The target is the MJ0042 family finger-like domain-containing protein from Variovorax.

Target: MALEKMLEVLRERLDVEKARDSQKAVWQAFWNEAQKESGKPIPCPFCFVHTNQVNRIIPLPNEGKVARGRCEVCRNEYRWPDADA

Starting design, HC then LC, each chain numbered sequentially from its first residue: VH: EVKLDETGGGLVQPGRPMKLSCVASGFTFSDYFMNWVRQSPEKGLEWVAQIEKKKDGGETYYSDSVKGRFTISRDDSKSSVYLQMNNLRAEDMGIYYCTSDKNVPEYWGQGTLVTVSA VL: DVVMTQTPLSLPVSLGDQASISCRSSQSLNGNKSIGILHWYLQKPGQSPKLLIYKISNRASGVPDRFSGSGSGTDFTLKISRVEAEDLGVYFCSQMYGHLITFGGGTKLEIK

Here is the predicted structure of the unmutated complex.
């Protein structure tokens, strides 16, 4: 599913940014909250690691079958497959 | 080679308008945010305006000091960004740079001088 | 409003010295911390600013490895391990918070 691919990309980014295990756990909790409530932010992993802030990833229009999101603060773009698009 | 070329600066009286242009080459213009940034001895570097990629909505943003007076626009077919400046004030004086910004303002032009004087 | 404070304002050095420039960002006045992402620029005399370090610690293309950026939260540092003549000029930090871009007042790196 597209959400599973998005989670995979964002968790990989936590690893690339050298997040501690405790940071990953807290980030995951915010991700889980965002799945429960549509108003909760999907947290940017870069900002979470480097600024300790929960900054929202904003959806962008797809490019073909590639879904896109951009952090509203650092403007990092995250891309994941969206085969159902 | 990336190139940004600002034009349109000069001497203008307070309260009058001026339009700046910036022509870009050496990169895919439509993939970039474009900004205007100005520099003066008194205030240093000051961000003025930003315009989003058209494919992502083309939203515009302004610093509080210019909001309502300045308008940023782009023409991707001409690889150009513009700054319409209305009701110019002395505090608007400075060198105006356009910058291309994929996820950070990376490329800057040489600037065009705006002088506001009675 | 976000204010970027650079120290020192002027940094006299001899060629070959190590140099360190600090940048501090202010917090939101409404009780919320708003921490953007820091970049560094170098403006040589008579030139426009050029990107040096982006997103805290990443060197822009063509920037020598004697330049390094570090920091977190509101406190950031640019280090030059061995100053060369081509490094002289004014260094600006810049904070990007979405579409909001703020610049520091600059640090002039100059010969003693």

The structures and binding outcomes described here were all computed; none was measured in the laboratory.

## Trial 1: LC S34K

The first variant carried S34K in CDR-L1 of the LC, exchanging a small polar side chain for a long, positively charged one. Its predicted affinity rose relative to the starting design. The contacts don't explain why: S34 had no lasting contact with the target, and K34 had none either. Any benefit would have to come from something the contacts do not show. The variant became the baseline, so K34 was carried forward.

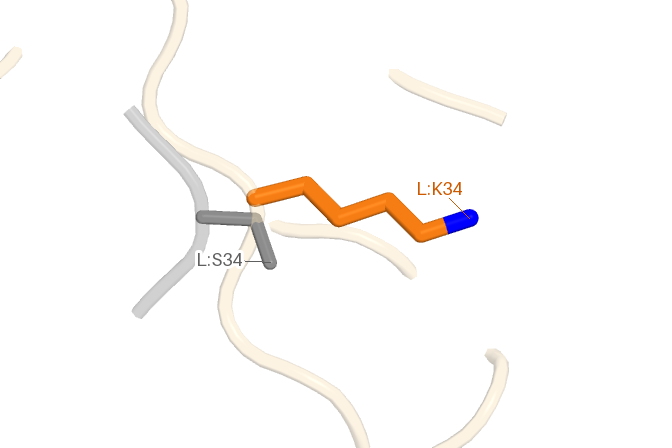
LC S34K, with the old side chain in gray, the new one in orange and target residues in blue; no target residue is close enough to be drawn. In every panel, a dashed line is a polar contact in that particular model; the discussion ignores those that don't recur across predictions.

## Trial 2: LC Y97G

Y97G removed the whole aromatic side chain at position 97 in CDR-L3. The variant was expected to be a weaker binder than the baseline. Y97 had rested against target V73, while G97 scarcely reached it. Nearby, LC I35 gained a backbone H-bond to target Q53 but lost its packing against target T51. The likely reason for the drop is the loss of the large side chain that had covered V73, a nonpolar residue. Y97 stayed in the baseline.

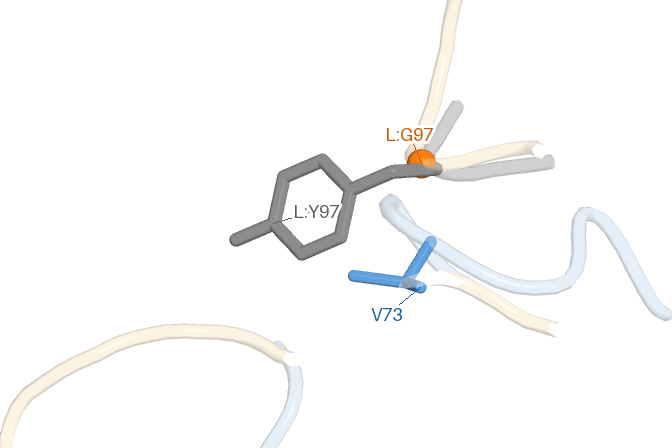
LC Y97G beside target V73.

## Trial 3: LC I37L

In CDR-L1, I37L swapped one nonpolar side chain for another of the same size but different branching. It ranked worse than the baseline in the predictions. On paper little had changed, since I37 sat against target F46 and C74, and L37 touched the same two residues. The contact pattern therefore gives no reason for the loss. It may be that the shape of the side chain matters here, but nothing in the contacts confirms it. The baseline kept I37.

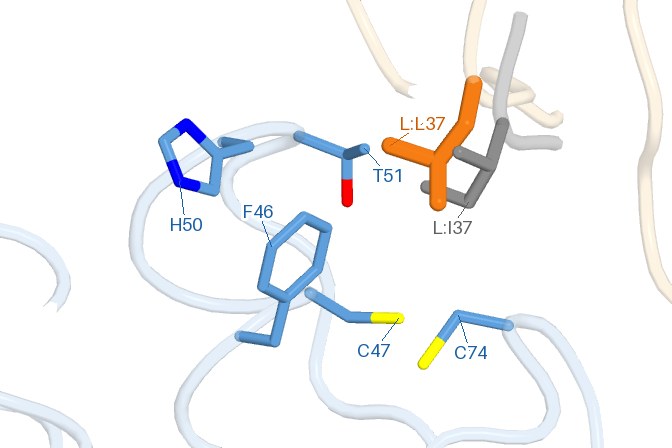
LC I37L among target residues F46, C47, H50, T51 and C74.

## Trial 4: LC I37N

The same position was then given a polar side chain, with I37N made on the unchanged baseline. The predicted affinity fell sharply, and the model no longer settled on a trustworthy arrangement of the two proteins. With I37, the baseline had nonpolar packing against target F46 and C74. Asparagine is polar and poorly suited to replacing that packing, which probably accounts for much of the damage. Because the variant's placement was unreliable, its own contacts cannot be read. I37 remained in the baseline.

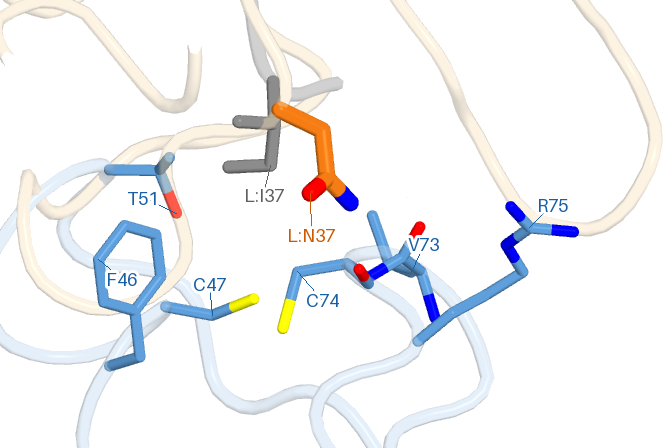
LC I37N laid onto the earlier design's pose, with target residues F46, C47, T51, V73, C74 and R75.

## Trial 5: HC Q50E

Q50E, in CDR-H2 of the HC, replaced a neutral side chain with a negatively charged one of similar size. Predicted affinity was essentially unchanged. Q50 had made only slight contact with target R75, whereas E50 formed a salt bridge with it, as opposite charges can. HC D56 also came to rest against target L60, and HC N103 against R75. HC K53 and K55 were no longer close to the like-charged R70 and R68, respectively. Against these apparent gains, LC I37 lost its packing on target F46. The new salt bridge may have been offset by losses such as that one, though the contacts cannot settle the balance. With no predicted improvement, the baseline retained Q50.

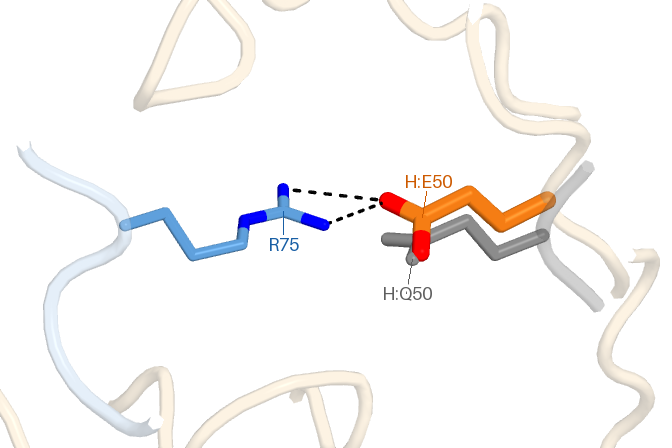
HC Q50E beside target R75.

## Trial 6: LC G36L

G36L put a sizeable nonpolar side chain where CDR-L1 had none. The variant was predicted to weaken binding, and its placement on the target was not reliable. In the baseline, G36 had only light contact with target T51 and V73. A plausible reading is that leucine's added bulk was poorly tolerated at this position, but without a dependable pose its new surroundings cannot be described. The baseline was left with G36.

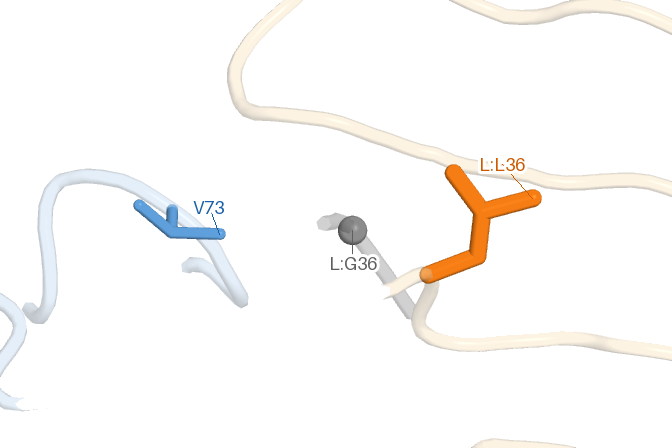
LC G36L beside target V73.

## Trial 7: LC I56M

In CDR-L2, I56M replaced a branched nonpolar side chain with a longer, more flexible one. This variant ranked better than the baseline in the predictions. The local contact did not grow: I56 had packed against target H50, while M56 made only slight contact with H50 and T51. Elsewhere, LC M96 settled against target C74. That added nonpolar contact could have contributed to the gain, although the looser contact at position 56 makes the explanation incomplete. M56 joined K34 in the new baseline.

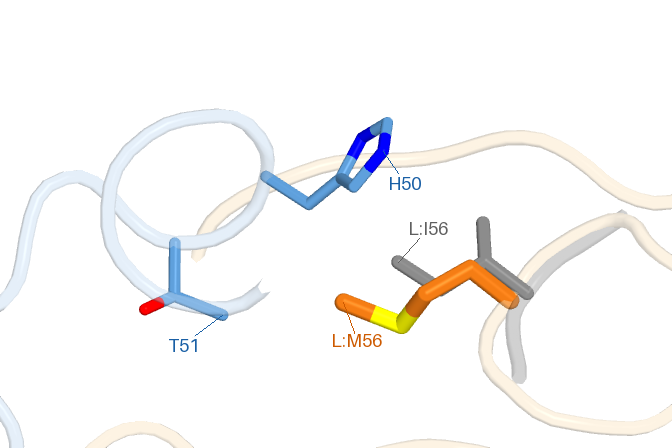
LC I56M beside target H50 and T51.

## Trial 8: LC M96F

M96F exchanged the flexible methionine of CDR-L3 for a rigid aromatic ring. Predicted affinity fell relative to the new baseline. M96 had been resting against target C74; F96 leaned on target R75 instead. HC N103 gained a backbone H-bond to R75, but this did not rescue the ranking. The shift away from C74 may have cost more than the contacts with R75 returned. The baseline still carried M96.

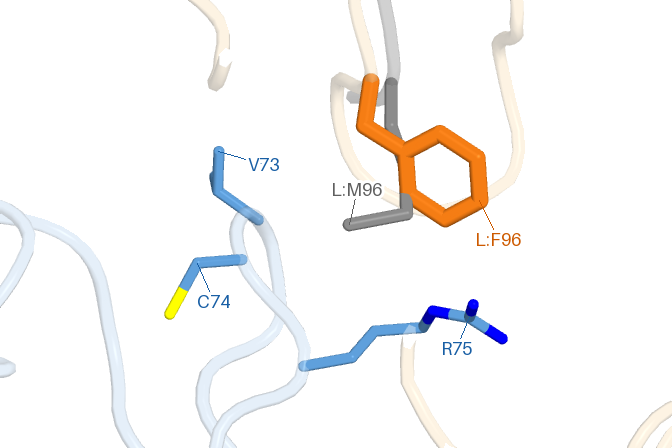
LC M96F among target residues V73, C74 and R75.

## Trial 9: LC G36K

Position 36 was revisited with G36K, which introduced a long, positively charged side chain into CDR-L1. The variant was expected to bind less well than the baseline. G36 had touched target T51 lightly, and K36 found no lasting partner on the target. Across the interface, HC D56 lost its salt bridge with target R70. Losing that pairing of opposite charges is a likely part of the cost, although the contacts do not show how a change at position 36 led to it. G36 was retained.

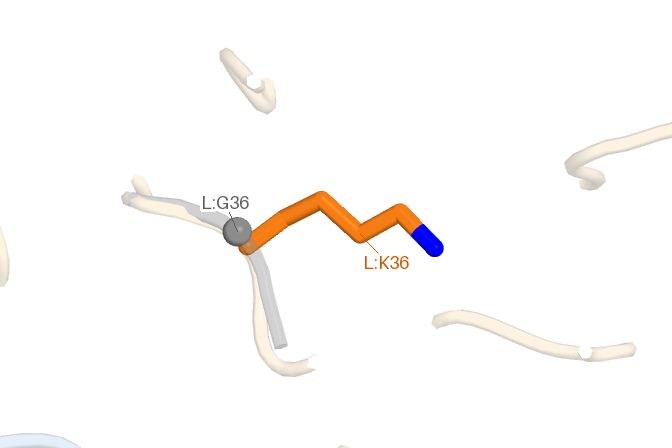
LC G36K, with no target residue close enough to be drawn.

## Trial 10: LC G98Q

G98Q added a long polar side chain to CDR-L3. It was predicted to weaken binding, even though the visible contacts looked no poorer. G98 had shared an H-bond with target V73, backbone to backbone. Q98 kept that bond, and its side chain also packed against V73. The contacts therefore leave the loss unexplained; more contact at this position simply did not bring a better prediction. The baseline kept its glycine.

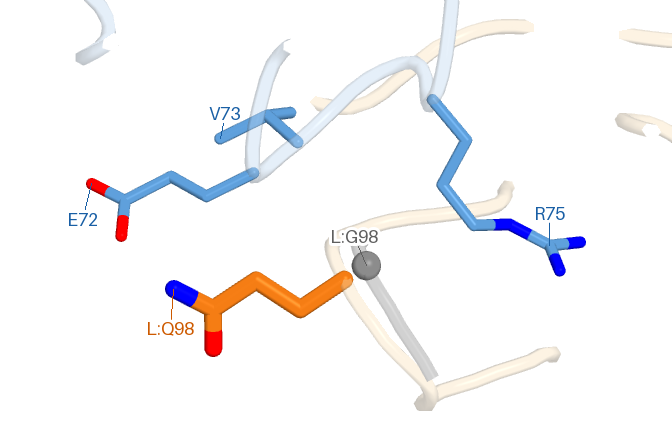
LC G98Q among target residues E72, V73 and R75.

## Trial 11: LC M96I

A second mutation at position 96, M96I, brought in a shorter, branched nonpolar side chain. The variant ranked below the baseline in the predictions. M96 had packed against target C74, but I96 made only light contact with V73 and R75. LC K55 also lost the H-bond from its side chain to the backbone of C74. In partial exchange, HC N103 gained a backbone H-bond to R75, and LC M56 packed more firmly on H50. The reduced contact with C74 is the likeliest reason for the decline. M96 stayed in place.

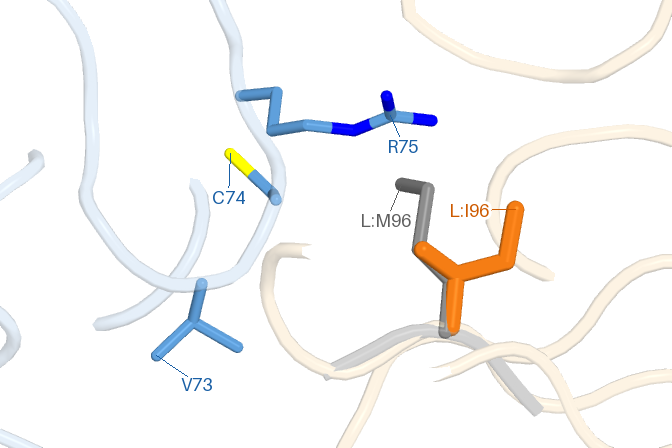
LC M96I among target residues V73, C74 and R75.

## Trial 12: LC M96L

M96L tested another nonpolar side chain in CDR-L3, close to methionine in size but branched. It, too, was expected to be a weaker binder than the baseline. L96 held on to target C74 and also reached R75, so its own packing was not lost. The changes for the worse were at LC K55, which gave up its H-bond to the backbone of C74 and came near target R13, another positive charge. That lost bond and the added repulsion may explain the lower ranking. The baseline continued with M96.

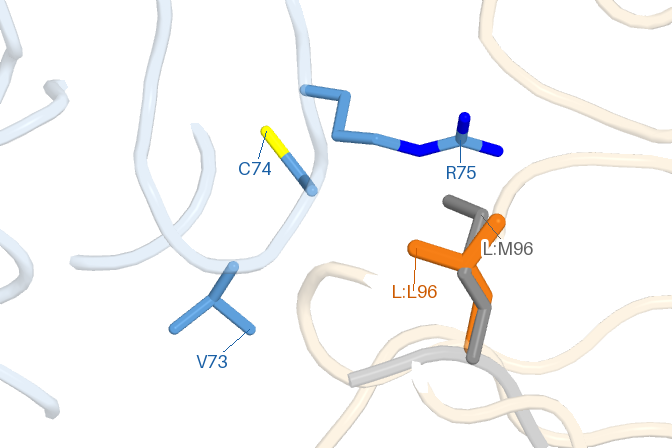
LC M96L among target residues V73, C74 and R75.

## Trial 13: HC D56V

D56V replaced a negatively charged side chain in CDR-H2 with a nonpolar one. Predicted affinity dropped steeply, and the model gave no dependable placement for the variant. In the baseline, D56 formed salt bridges with target R68 and R70 while also resting against L60. Valine has no charge with which to pair with the two arginines, which is probably why the change was so costly. D56 was kept.

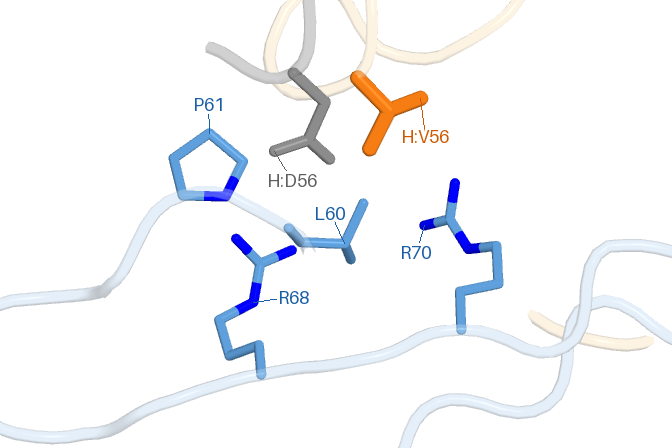
HC D56V among target residues L60, P61, R68 and R70.

## Trial 14: LC G36N

G36N placed a modest polar side chain at the CDR-L1 glycine. The variant ranked far worse than the baseline in the predictions. G36 had made slight contact with target T51, and N36 had no steady contact with the target at all. Such a small local difference does not account for so large a fall. Asparagine is smaller than leucine or lysine, so the size of the added side chain cannot explain the result by itself. The baseline retained G36.

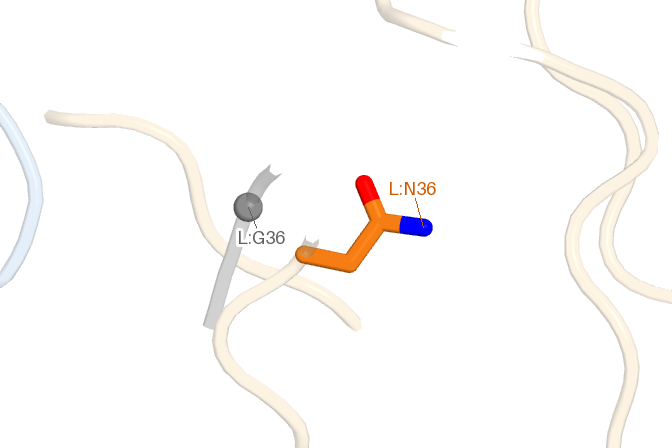
LC G36N, with no target residue close enough to be drawn.

## Trial 15: HC D56I

D56I tried a larger nonpolar side chain at the same CDR-H2 position as the earlier valine. Binding was predicted to weaken severely, again without a trustworthy pose. The baseline's D56 had its salt bridges with target R68 and R70 as well as its packing on L60. Like valine, isoleucine cannot offer a negative charge to the arginines, and its extra bulk did not make up for that. The aspartate stayed in the baseline.

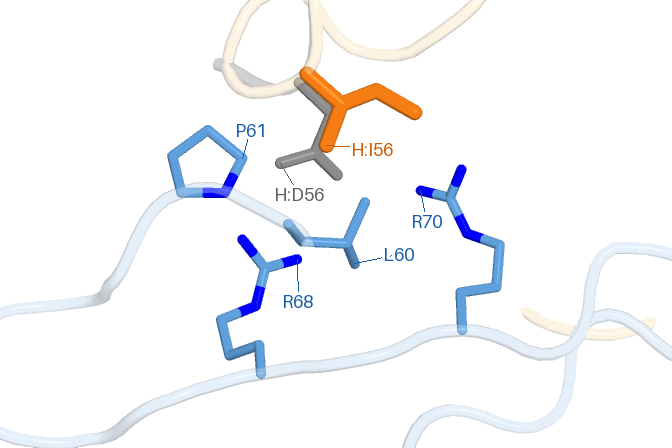
HC D56I laid onto the earlier design's pose, with target residues L60, P61, R68 and R70.

## Trial 16: HC N103G

N103G removed the polar side chain at position 103 in CDR-H3. The variant was predicted to strengthen binding relative to the baseline. N103 had lightly touched target C74, R75 and N76; G103 still grazed C74 and R75 but no longer reached N76. Fewer contacts do not by themselves explain a better ranking. One possibility is that the asparagine side chain was not helping in this spot. G103 entered the baseline alongside LC K34 and M56.

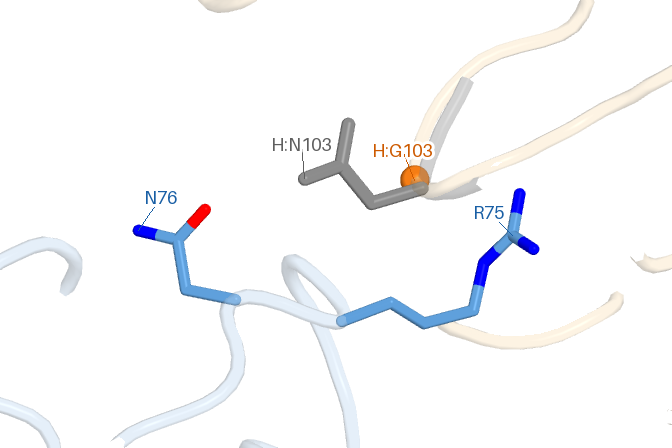
HC N103G beside target R75 and N76.

## Trial 17: HC G103Q

G103Q returned a polar side chain to position 103, this time a longer one than the original asparagine. Predicted affinity fell below that of the new baseline. Q103 gained a backbone H-bond to target R75, where G103 had made only light contact with C74 and R75. Meanwhile, LC M96 lost its packing on C74, and LC G98 lost its own backbone H-bond to R75. Those two losses may have outweighed the one new bond. The glycine was retained.

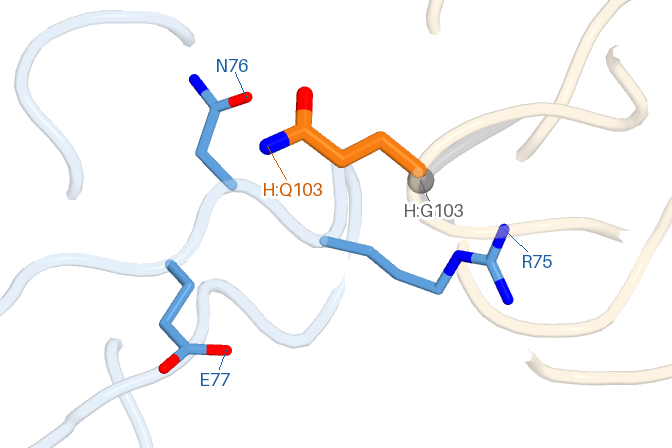
HC G103Q among target residues R75, N76 and E77.

## Final design

The best design overall was the baseline carrying LC S34K, LC I56M and HC N103G. It was predicted to be a far stronger binder than the starting design, with moderate confidence in the modelled interface.

Final design, HC then LC: VH: EVKLDETGGGLVQPGRPMKLSCVASGFTFSDYFMNWVRQSPEKGLEWVAQIEKKKDGGETYYSDSVKGRFTISRDDSKSSVYLQMNNLRAEDMGIYYCTSDKGVPEYWGQGTLVTVSA VL: DVVMTQTPLSLPVSLGDQASISCRSSQSLNGNKKIGILHWYLQKPGQSPKLLIYKMSNRASGVPDRFSGSGSGTDFTLKISRVEAEDLGVYFCSQMYGHLITFGGGTKLEIK

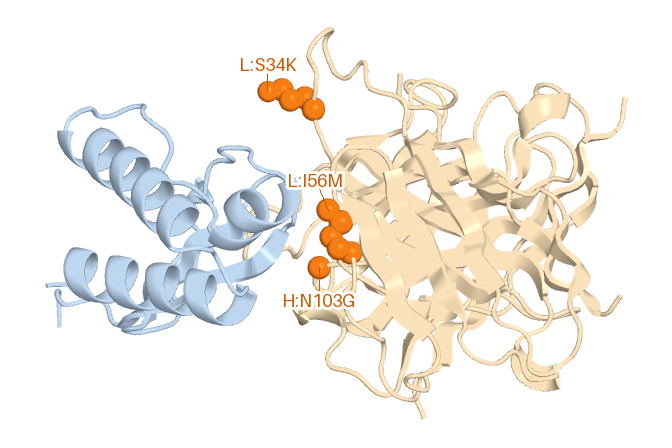
The whole final complex, with the target in pale blue, the binder in pale orange and the side chains that differ from the start as orange spheres.

## What this target wants from a binder

The predictions favor negative charge on the HC facing the target's arginines. D56 has the clearest support: it pairs with R68 and R70, and both nonpolar replacements were predicted to be severely harmful. E52 pairs with R70 and D101 with R75 in the final model, but neither was varied, so their importance is only inferred. More negative charge is not automatically better, since Q50E added a salt bridge without a predicted gain. HC K53 and K55 lie near target arginines, yet they also pair with E77 and E63; they were not tested either.

On the LC, the predictions favor nonpolar side chains around F46, V73 and C74. I37 did better than leucine and much better than polar asparagine. M96 outranked phenylalanine, isoleucine and leucine, so being nonpolar was not enough at that position. Y97 appears useful for covering V73, though only its removal to glycine was tried. At position 56, methionine was preferred to isoleucine, for reasons the contacts only partly suggest.

Glycine was favored at LC 36 over leucine, lysine and asparagine, at LC 98 over glutamine, and at HC 103 over both asparagine and glutamine. Side chains added at these positions are best avoided on present evidence, even when they seem to offer new contacts. Lysine at LC 34 was also favored over serine, but with no target contact to explain it, that preference is a weaker guide for other designs.